Researcher: The target is a DUF5615 family PIN-like protein from Gemmatimonadota: MSPPLLFDVHVHHGACARLREAGIDAVHGGDEGLGGADDLDVLLAAAEEGRVVVTRNYQDFAPLVEELVRRGREFPGVLFLSPAIPPSDLAAHVRALSACSEAAADGNPVRNTYGWVGPA

The starting binder is a 120-residue nanobody: DVQLVESGGGLVQPGGSLRLSCAASGDTFSIYPMGWYRQAPGKQRELVATITPGGITDYADSVKGRFTISRDNAKNTVYLQMNSLRPEDTAVYYCNANMNYVFGGSLNYWGQGTLVTVSS

The predicted pose of the binder on its target:
Amino acid sequence: MSPPLLFDVHVHHGACARLREAGIDAVHGGDEGLGGADDLDVLLAAAEEGRVVVTRNYQDFAPLVEELVRRGREFPGVLFLSPAIPPSDLAAHVRALSACSEAAADGNPVRNTYGWVGPA
Amino acid sequence: DVQLVESGGGLVQPGGSLRLSCAASGDTFSIYPMGWYRQAPGKQRELVATITPGGITDYADSVKGRFTISRDNAKNTVYLQMNSLRPEDTAVYYCNANMNYVFGGSLNYWGQGTLVTVSS
């Protein structure tokens, strides 16, 4: 089964809706009231709901992931969208994250860590 | 795309030092794991040193204690400081930027190489 997702507020909002139409459990941070939240609060809110964070903000999220790992804190993980997925390209987001969900059918490969999602 | 250009190679006597530089083009340099590889005539290309975006380094046993990899994300540059050079270090040295995707595939960029010759 694929992990449920939480999109960071800067990630394509329309892609989140399209994934939900395809049966992938995804929510957008903007719809969850996280528009003004610190990145740590986003990560912790996602963890409370068992959601993997989807973001492009490697510079801010990677150190937070490393800190949680250092502290032994459990969390579902973070997926970083590759620069090869254009930020405004709805279809590219949907293809990449749908392929990711299908490949993750047997478990969560980013539990307690992060990984990169490439174009499909 | 990322383009990588190595410099700093040359002829040096055993026991000498050289500093290699790898200039990267692109404002996403800071997200890539970087590495130095080398290939001597008639041999397979081998890993020399790696550095993560966060600065964690690793080295081949043959160069530990003599070579130091570092990066300057503000200048989009990776360095290899080579001390106590031996004739066995003679090779073409290549800079590499590599990102593996969690569900397969990768981005992989190589420079053209810079020749290091260690000879009396």

Where do they meet?

Modeller: Around a target strand bearing Trp116. Numbering runs sequentially along each chain, without an antibody scheme. In the binder's CDR3, Val102 forms a backbone hydrogen bond with that tryptophan, Met99 rests against it, and Tyr101 and Phe103 cover neighbouring patches. The binder's Ser30 and Ile31 in CDR1 and Pro53 in CDR2 meet a target helix at Tyr58 and Gln59. All structures and outcomes here are computed, with no experimental measurement behind them.

Researcher: In the first step, does the Ile56Ser+Met99Phe+Asn100Leu nanobody bind less well than the starting design, our reference?

Modeller: Yes, far less well, by prediction. In the reference, binder Met99 lies against target Trp116, binder Asn100 only grazes it, and Ile56 in CDR2 makes no lasting contact. The variant cannot be placed reliably. A rigid phenyl ring may fit worse than flexible methionine, but the three effects cannot be separated.

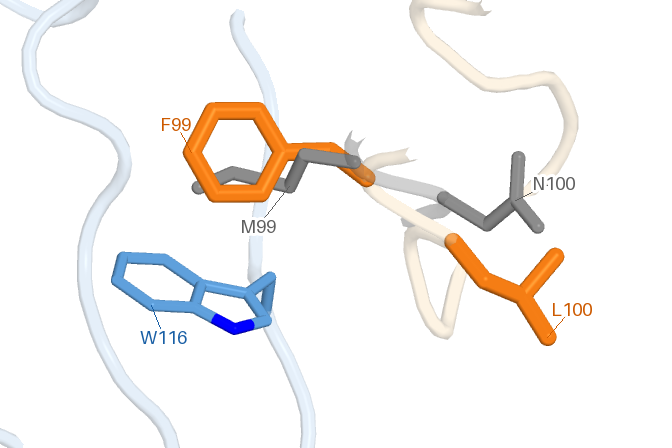
Asn100Leu and Met99Phe beside target Trp116, with old side chains gray, new ones orange and the target blue. Only one of the repeated predictions is pictured each time, with dashes for its possible hydrogen bonds; the text counts only contacts that most of the models share.

Researcher: Would Asp58Phe+Met99Val+Val102Phe bind any differently from the reference?

Modeller: Yes, much more weakly in the model. Binder Asp58 has no stable partner, but the other mutations alter the centre of the interface, where Met99 meets target Trp116 and Val102 sits against target Pro109 and Gly115. No dependable pose emerges. Shortening one side chain while enlarging the other may spoil the fit of CDR3.

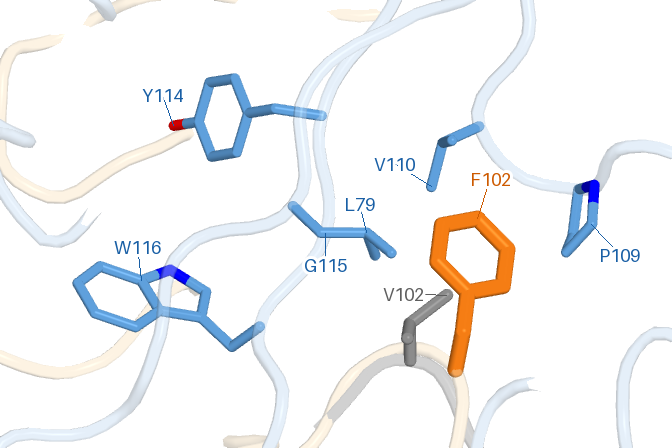
Val102Phe among target Pro109, Val110, Gly115 and Trp116.

Researcher: Relative to the reference, is Phe103Val a tighter or a looser binder?

Modeller: Looser, as predicted here. The binder's Phe103 ring covers target Cys100, Ala103 and Ala104 on a helix, plus loop residue Pro109. Such small side chains offer a surface that suits a broad nonpolar group. Valine's placement is uncertain, but it is probably too short to span this patch.

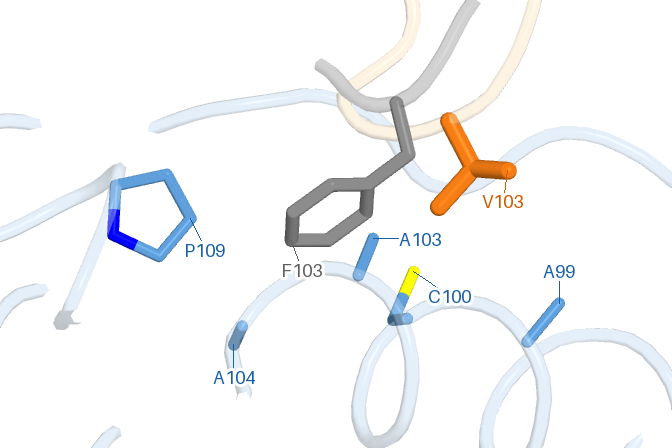
Phe103Val beside target Cys100, Ala103, Ala104 and Pro109.

Researcher: Is Met99Tyr+Val102Thr a poorer binder than the reference?

Modeller: Yes, it is predicted to be poorer. Threonine keeps roughly valine's shape but brings a hydroxyl to the position facing target Pro109 and Gly115, while tyrosine adds a bulky ring near target Trp116. Burying a polar group or crowding the tryptophan could each be costly, though the new contacts are unresolved.

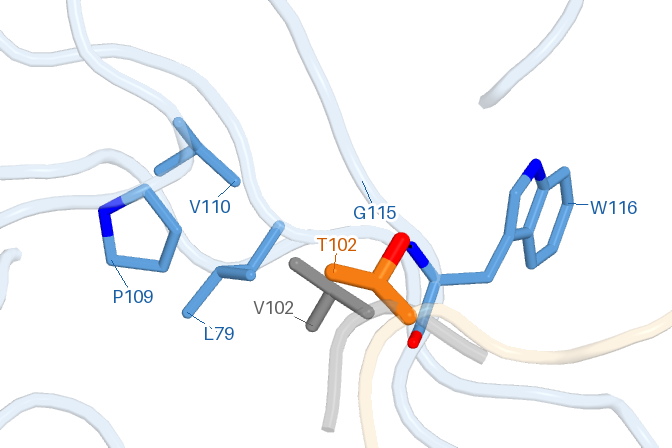
Val102Thr near target Pro109, Gly115 and Trp116.

Researcher: Is Met99Val alone beneficial, detrimental or neutral?

Modeller: Detrimental to predicted binding. Methionine's long side chain reaches target Trp116, whereas valine is shorter and branches right beside the backbone. It may fall short of the ring or alter the loop's shape; without a trustworthy pose, both remain inferences.

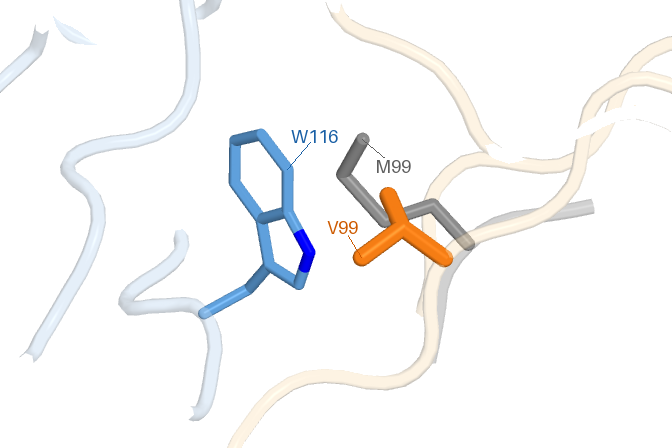
Met99Val next to target Trp116.

Researcher: Does Ile31Leu+Val102Phe bind less well than the reference?

Modeller: Yes, the model has it binding far less well. Binder Ile31 touches target Tyr58, Pro83 and Trp116, bridging separate parts of the site, so even its isomer might fit differently. Phenylalanine also adds bulk where valine meets target Pro109 and Gly115. The variant has no clear placement, and this step cannot apportion the loss.

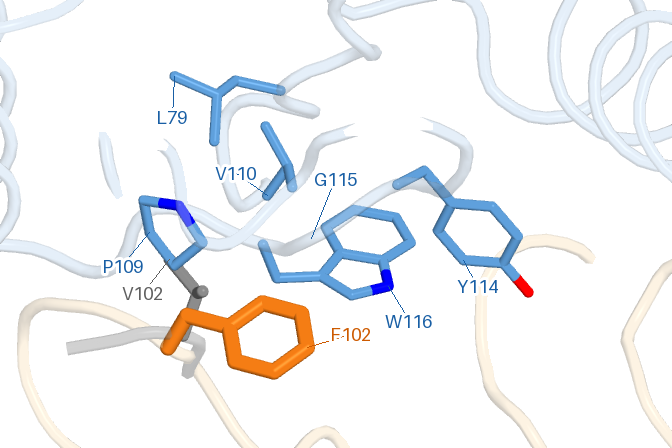
Val102Phe with target Leu79, Pro109, Gly115 and Trp116.

Researcher: Would Pro53Arg+Val102Ala change how the nanobody binds?

Modeller: Yes, it is expected to bind much more weakly. Binder Pro53 lies against target Tyr58, a favourable pairing of rings that a long, charged arginine may not reproduce. Alanine offers less surface than valine to target Pro109 and Gly115. Either could hurt, and the resulting arrangement is uncertain.

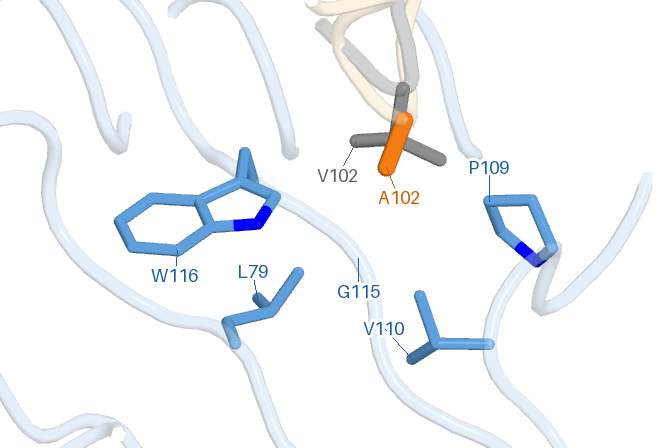
Val102Ala near target Pro109, Gly115 and Trp116.

Researcher: Is Val102Phe by itself tighter or looser than the reference?

Modeller: Far looser in the prediction. This mutation alone therefore suffices for a loss like those in the earlier combinations containing it, though that does not clear its partners. No reliable pose shows why. The ring may be too large for the space by target Pro109 and Gly115, disturbing the backbone hydrogen bond to target Trp116.

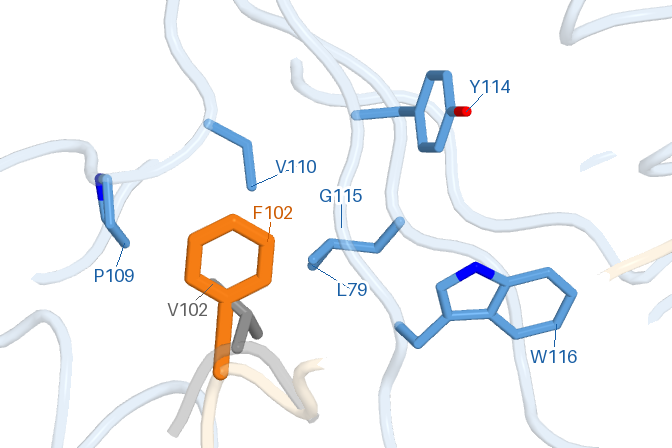
Val102Phe among target Pro109, Val110, Tyr114, Gly115 and Trp116.

Researcher: Is Pro53Trp+Met99Ala+Tyr101Phe a poorer binder?

Modeller: Yes, computed binding is much poorer. Binder Tyr101 hydrogen-bonds to target Ser82 and lies along target Trp116, Val117, Gly118 and Pro119. Phenylalanine keeps the ring but lacks the hydroxyl. Meanwhile, alanine removes most of the side chain at 99, and tryptophan adds bulk by target Tyr58. With the pose unsettled, any of these could contribute.

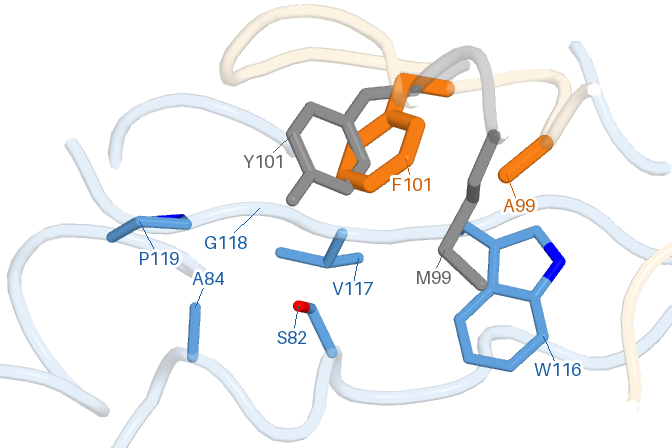
Tyr101Phe and Met99Ala with target Ser82, Trp116 and Pro119.

Researcher: Which label fits Ile31Asn: beneficial, detrimental or neutral?

Modeller: Detrimental, according to the model. Isoleucine supplies a nonpolar surface between target Tyr58, Pro83 and Trp116. Asparagine cannot be positioned with confidence, but its amide would probably give up water there for little in return.

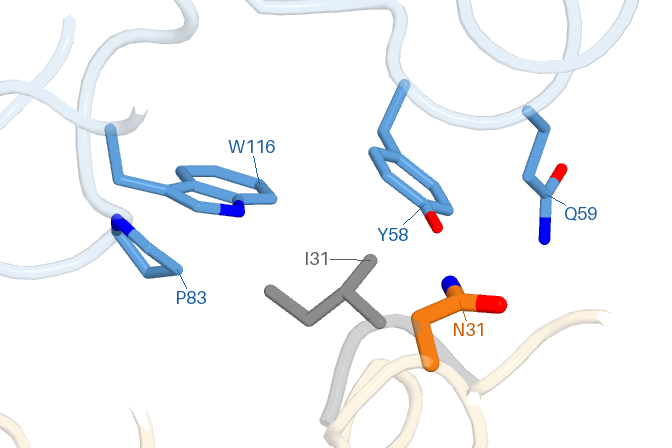
Ile31Asn, laid onto the reference pose, with target Tyr58, Gln59, Pro83 and Trp116.

Researcher: Does Tyr32Asn+Phe103Glu bind less well than the reference?

Modeller: Yes, predicted binding falls sharply. Binder Tyr32 only brushes target Pro83, whereas Phe103 covers the nonpolar patch around target Cys100 and Ala104. Burying a charged glutamate there is a plausible cause, although no firm pose supports it and the CDR1 mutation may add to the loss.

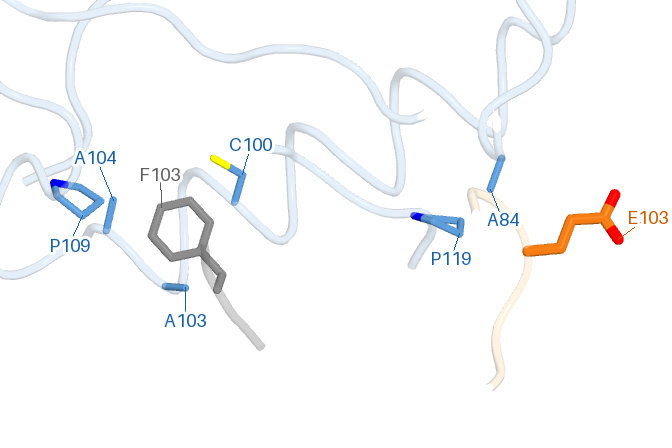
Phe103Glu, laid onto the reference pose, with target Cys100, Ala103, Ala104 and Pro109.

Researcher: Would Met99Phe+Tyr101Phe bind any differently?

Modeller: Yes, more weakly by prediction. Both original residues touch target Trp116, and where their replacements sit is unclear. Removing the tyrosine hydroxyl may cost the hydrogen bond to target Ser82, and a ring at binder position 99 may crowd its neighbours. Neither effect is isolated.

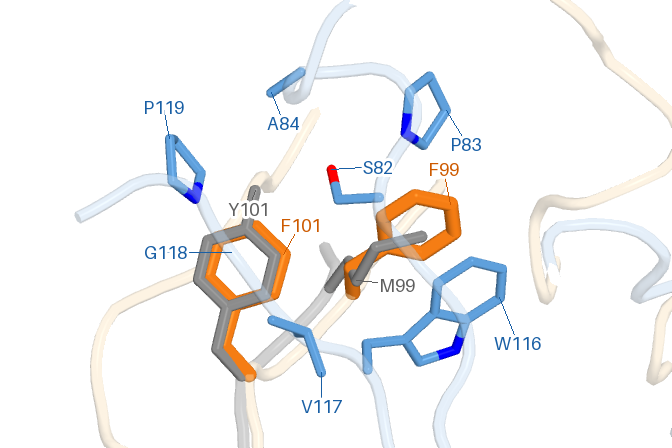
Tyr101Phe and Met99Phe near target Ser82, Trp116 and Pro119.

Researcher: Is Thr28Ile+Met99Phe tighter or looser than the reference?

Modeller: Much looser in the model, with no convincing pose. Binder Thr28 has no consistent target contact, so suspicion again falls on phenylalanine beside target Trp116. Yet the loss exceeds that of Met99Phe+Tyr101Phe, a difference the contacts do not explain.

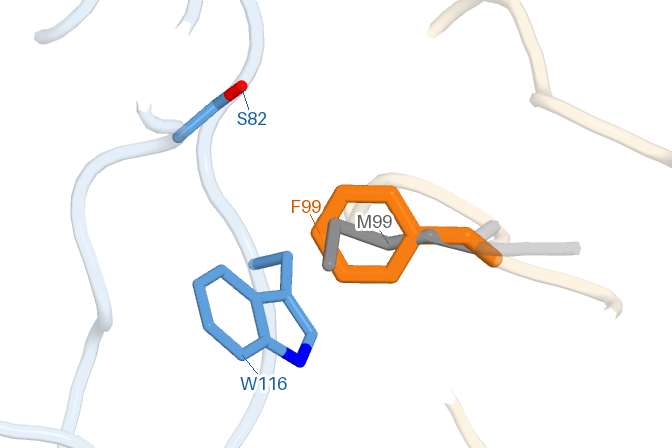
Met99Phe beside target Ser82 and Trp116.

Researcher: Is Ser30Gly+Thr52Ser+Met99Leu a poorer binder than the reference?

Modeller: No, it is predicted to be better, and it becomes the reference with all three mutations. Binder Leu99 keeps the contact with target Trp116, and binder Leu107 now settles against target Pro83. Glycine at 30 gives up serine's hydrogen bond to target Gln59 and only skims that residue and target Tyr58. Binder position 52 has no steady contact before or after. Leucine, nonpolar and less flexible than methionine, may seat CDR3 better, but no single mutation can take the credit.

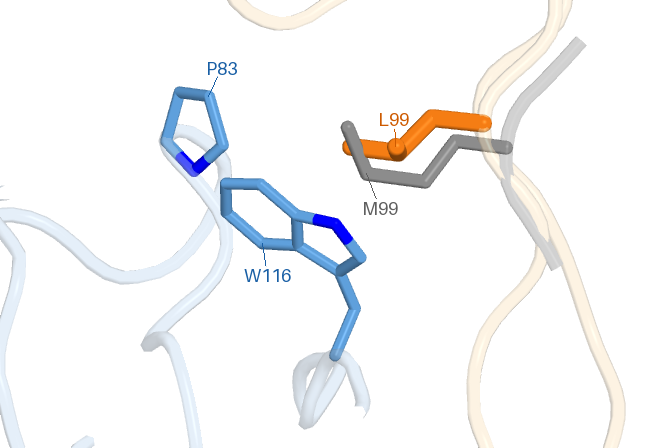
Met99Leu with target Pro83 and Trp116.

Researcher: On that background, is Thr28Gln beneficial, detrimental or neutral?

Modeller: Beneficial to predicted binding, so it joins the reference. Threonine at this CDR1 position has no regular partner, while the longer glutamine just reaches target Pro83. So faint a contact does not fully explain the gain.

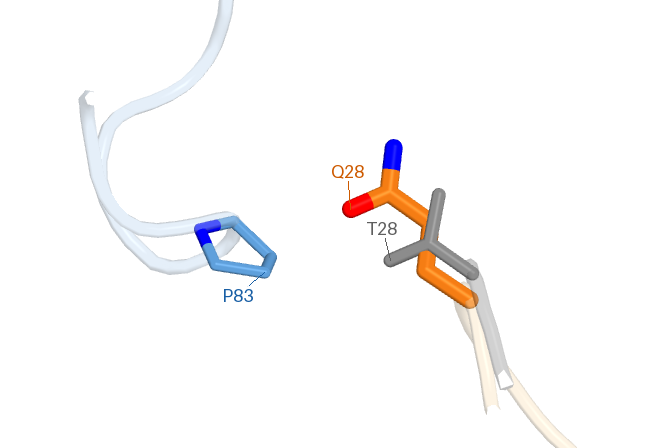
Thr28Gln near target Pro83.

Researcher: Does Tyr32Ser+Tyr101Trp bind less well than this updated reference?

Modeller: Yes, it is expected to bind far less well. Binder Tyr32 makes only a glancing contact with target Pro83, but Tyr101 hydrogen-bonds to target Ser82 and lines the target from Trp116 to Pro119. Tryptophan is larger and lacks the hydroxyl, so it may upset both roles. Its placement is unreliable, and Tyr32Ser could share the blame.

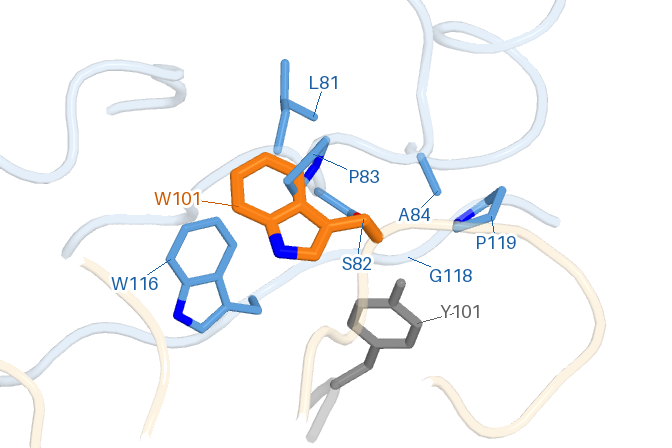
Tyr101Trp, laid onto the reference pose, with target Ser82, Trp116, Gly118 and Pro119.

Researcher: Would Gly30Ile+Val102Leu bind any differently from the reference?

Modeller: Yes, more strongly in the prediction, and both mutations are kept. Where glycine merely grazes target Tyr58, binder Ile30 rests against target Gln59. Binder Leu102 retains the backbone hydrogen bond to target Trp116 and the contact with Pro109, and adds target Val110 and Gly115 relative to the reference. Leucine may fill this space with a flexibility that phenylalanine lacks, though either mutation could drive the gain.

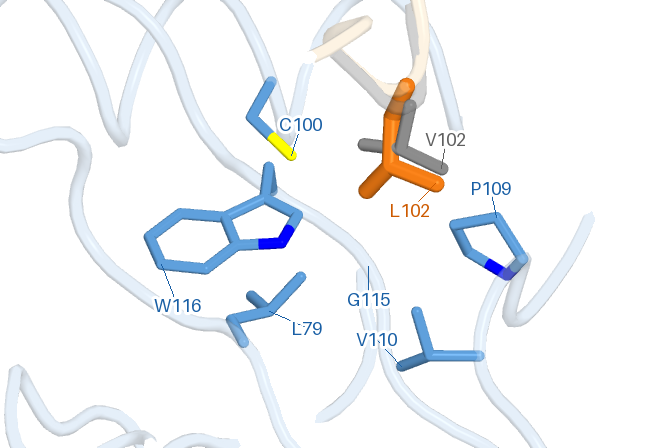
Val102Leu among target Pro109, Val110, Gly115 and Trp116.

Researcher: Which design is best overall?

Modeller: The one carrying Thr28Gln+Ser30Ile+Thr52Ser+Met99Leu+Val102Leu: DVQLVESGGGLVQPGGSLRLSCAASGDQFIIYPMGWYRQAPGKQRELVATISPGGITDYADSVKGRFTISRDNAKNTVYLQMNSLRPEDTAVYYCNANLNYLFGGSLNYWGQGTLVTVSS

Its predicted binding is far better than the starting design's, although confidence in the modelled interface is moderate.

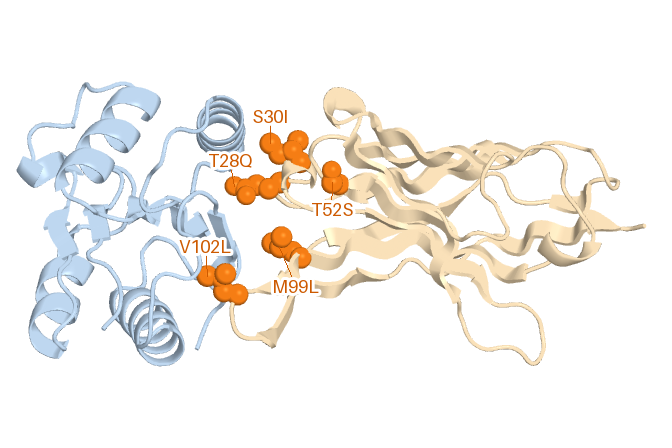
The whole final complex, with the target pale blue, the binder pale orange and side chains that differ from the start as orange spheres.

Researcher: What does this target want from a binder?

Modeller: The predictions favour closely fitted nonpolar side chains around target Trp116, mostly from CDR3. At binder position 102, they favour a medium aliphatic residue whose backbone bonds to that tryptophan, with leucine in the best design. At 103, they favour phenylalanine over the target's Cys100, Ala103, Ala104 and Pro109. Position 99 suits leucine or methionine. Tyrosine at 101 supplies both a broad ring and a hydrogen bond to target Ser82, although its replacements appear only in combinations.

Outside CDR3, binder Ile31 bridges target Tyr58, Pro83 and Trp116, and binder Pro53 also meets that tyrosine. The edge looks more adaptable: glutamine is favoured at binder position 28, and isoleucine at 30 accompanies a gain without the original hydrogen bond.

Single mutations argue against phenylalanine at 102, valine at 99 or 103, and asparagine at 31. Combinations warn, less directly, against rings at 99, charge at 103, smaller or polar residues at 102, and replacing binder Pro53 or Tyr101. In these predictions, a nonpolar side chain also needs the length and shape to match its patch of the target.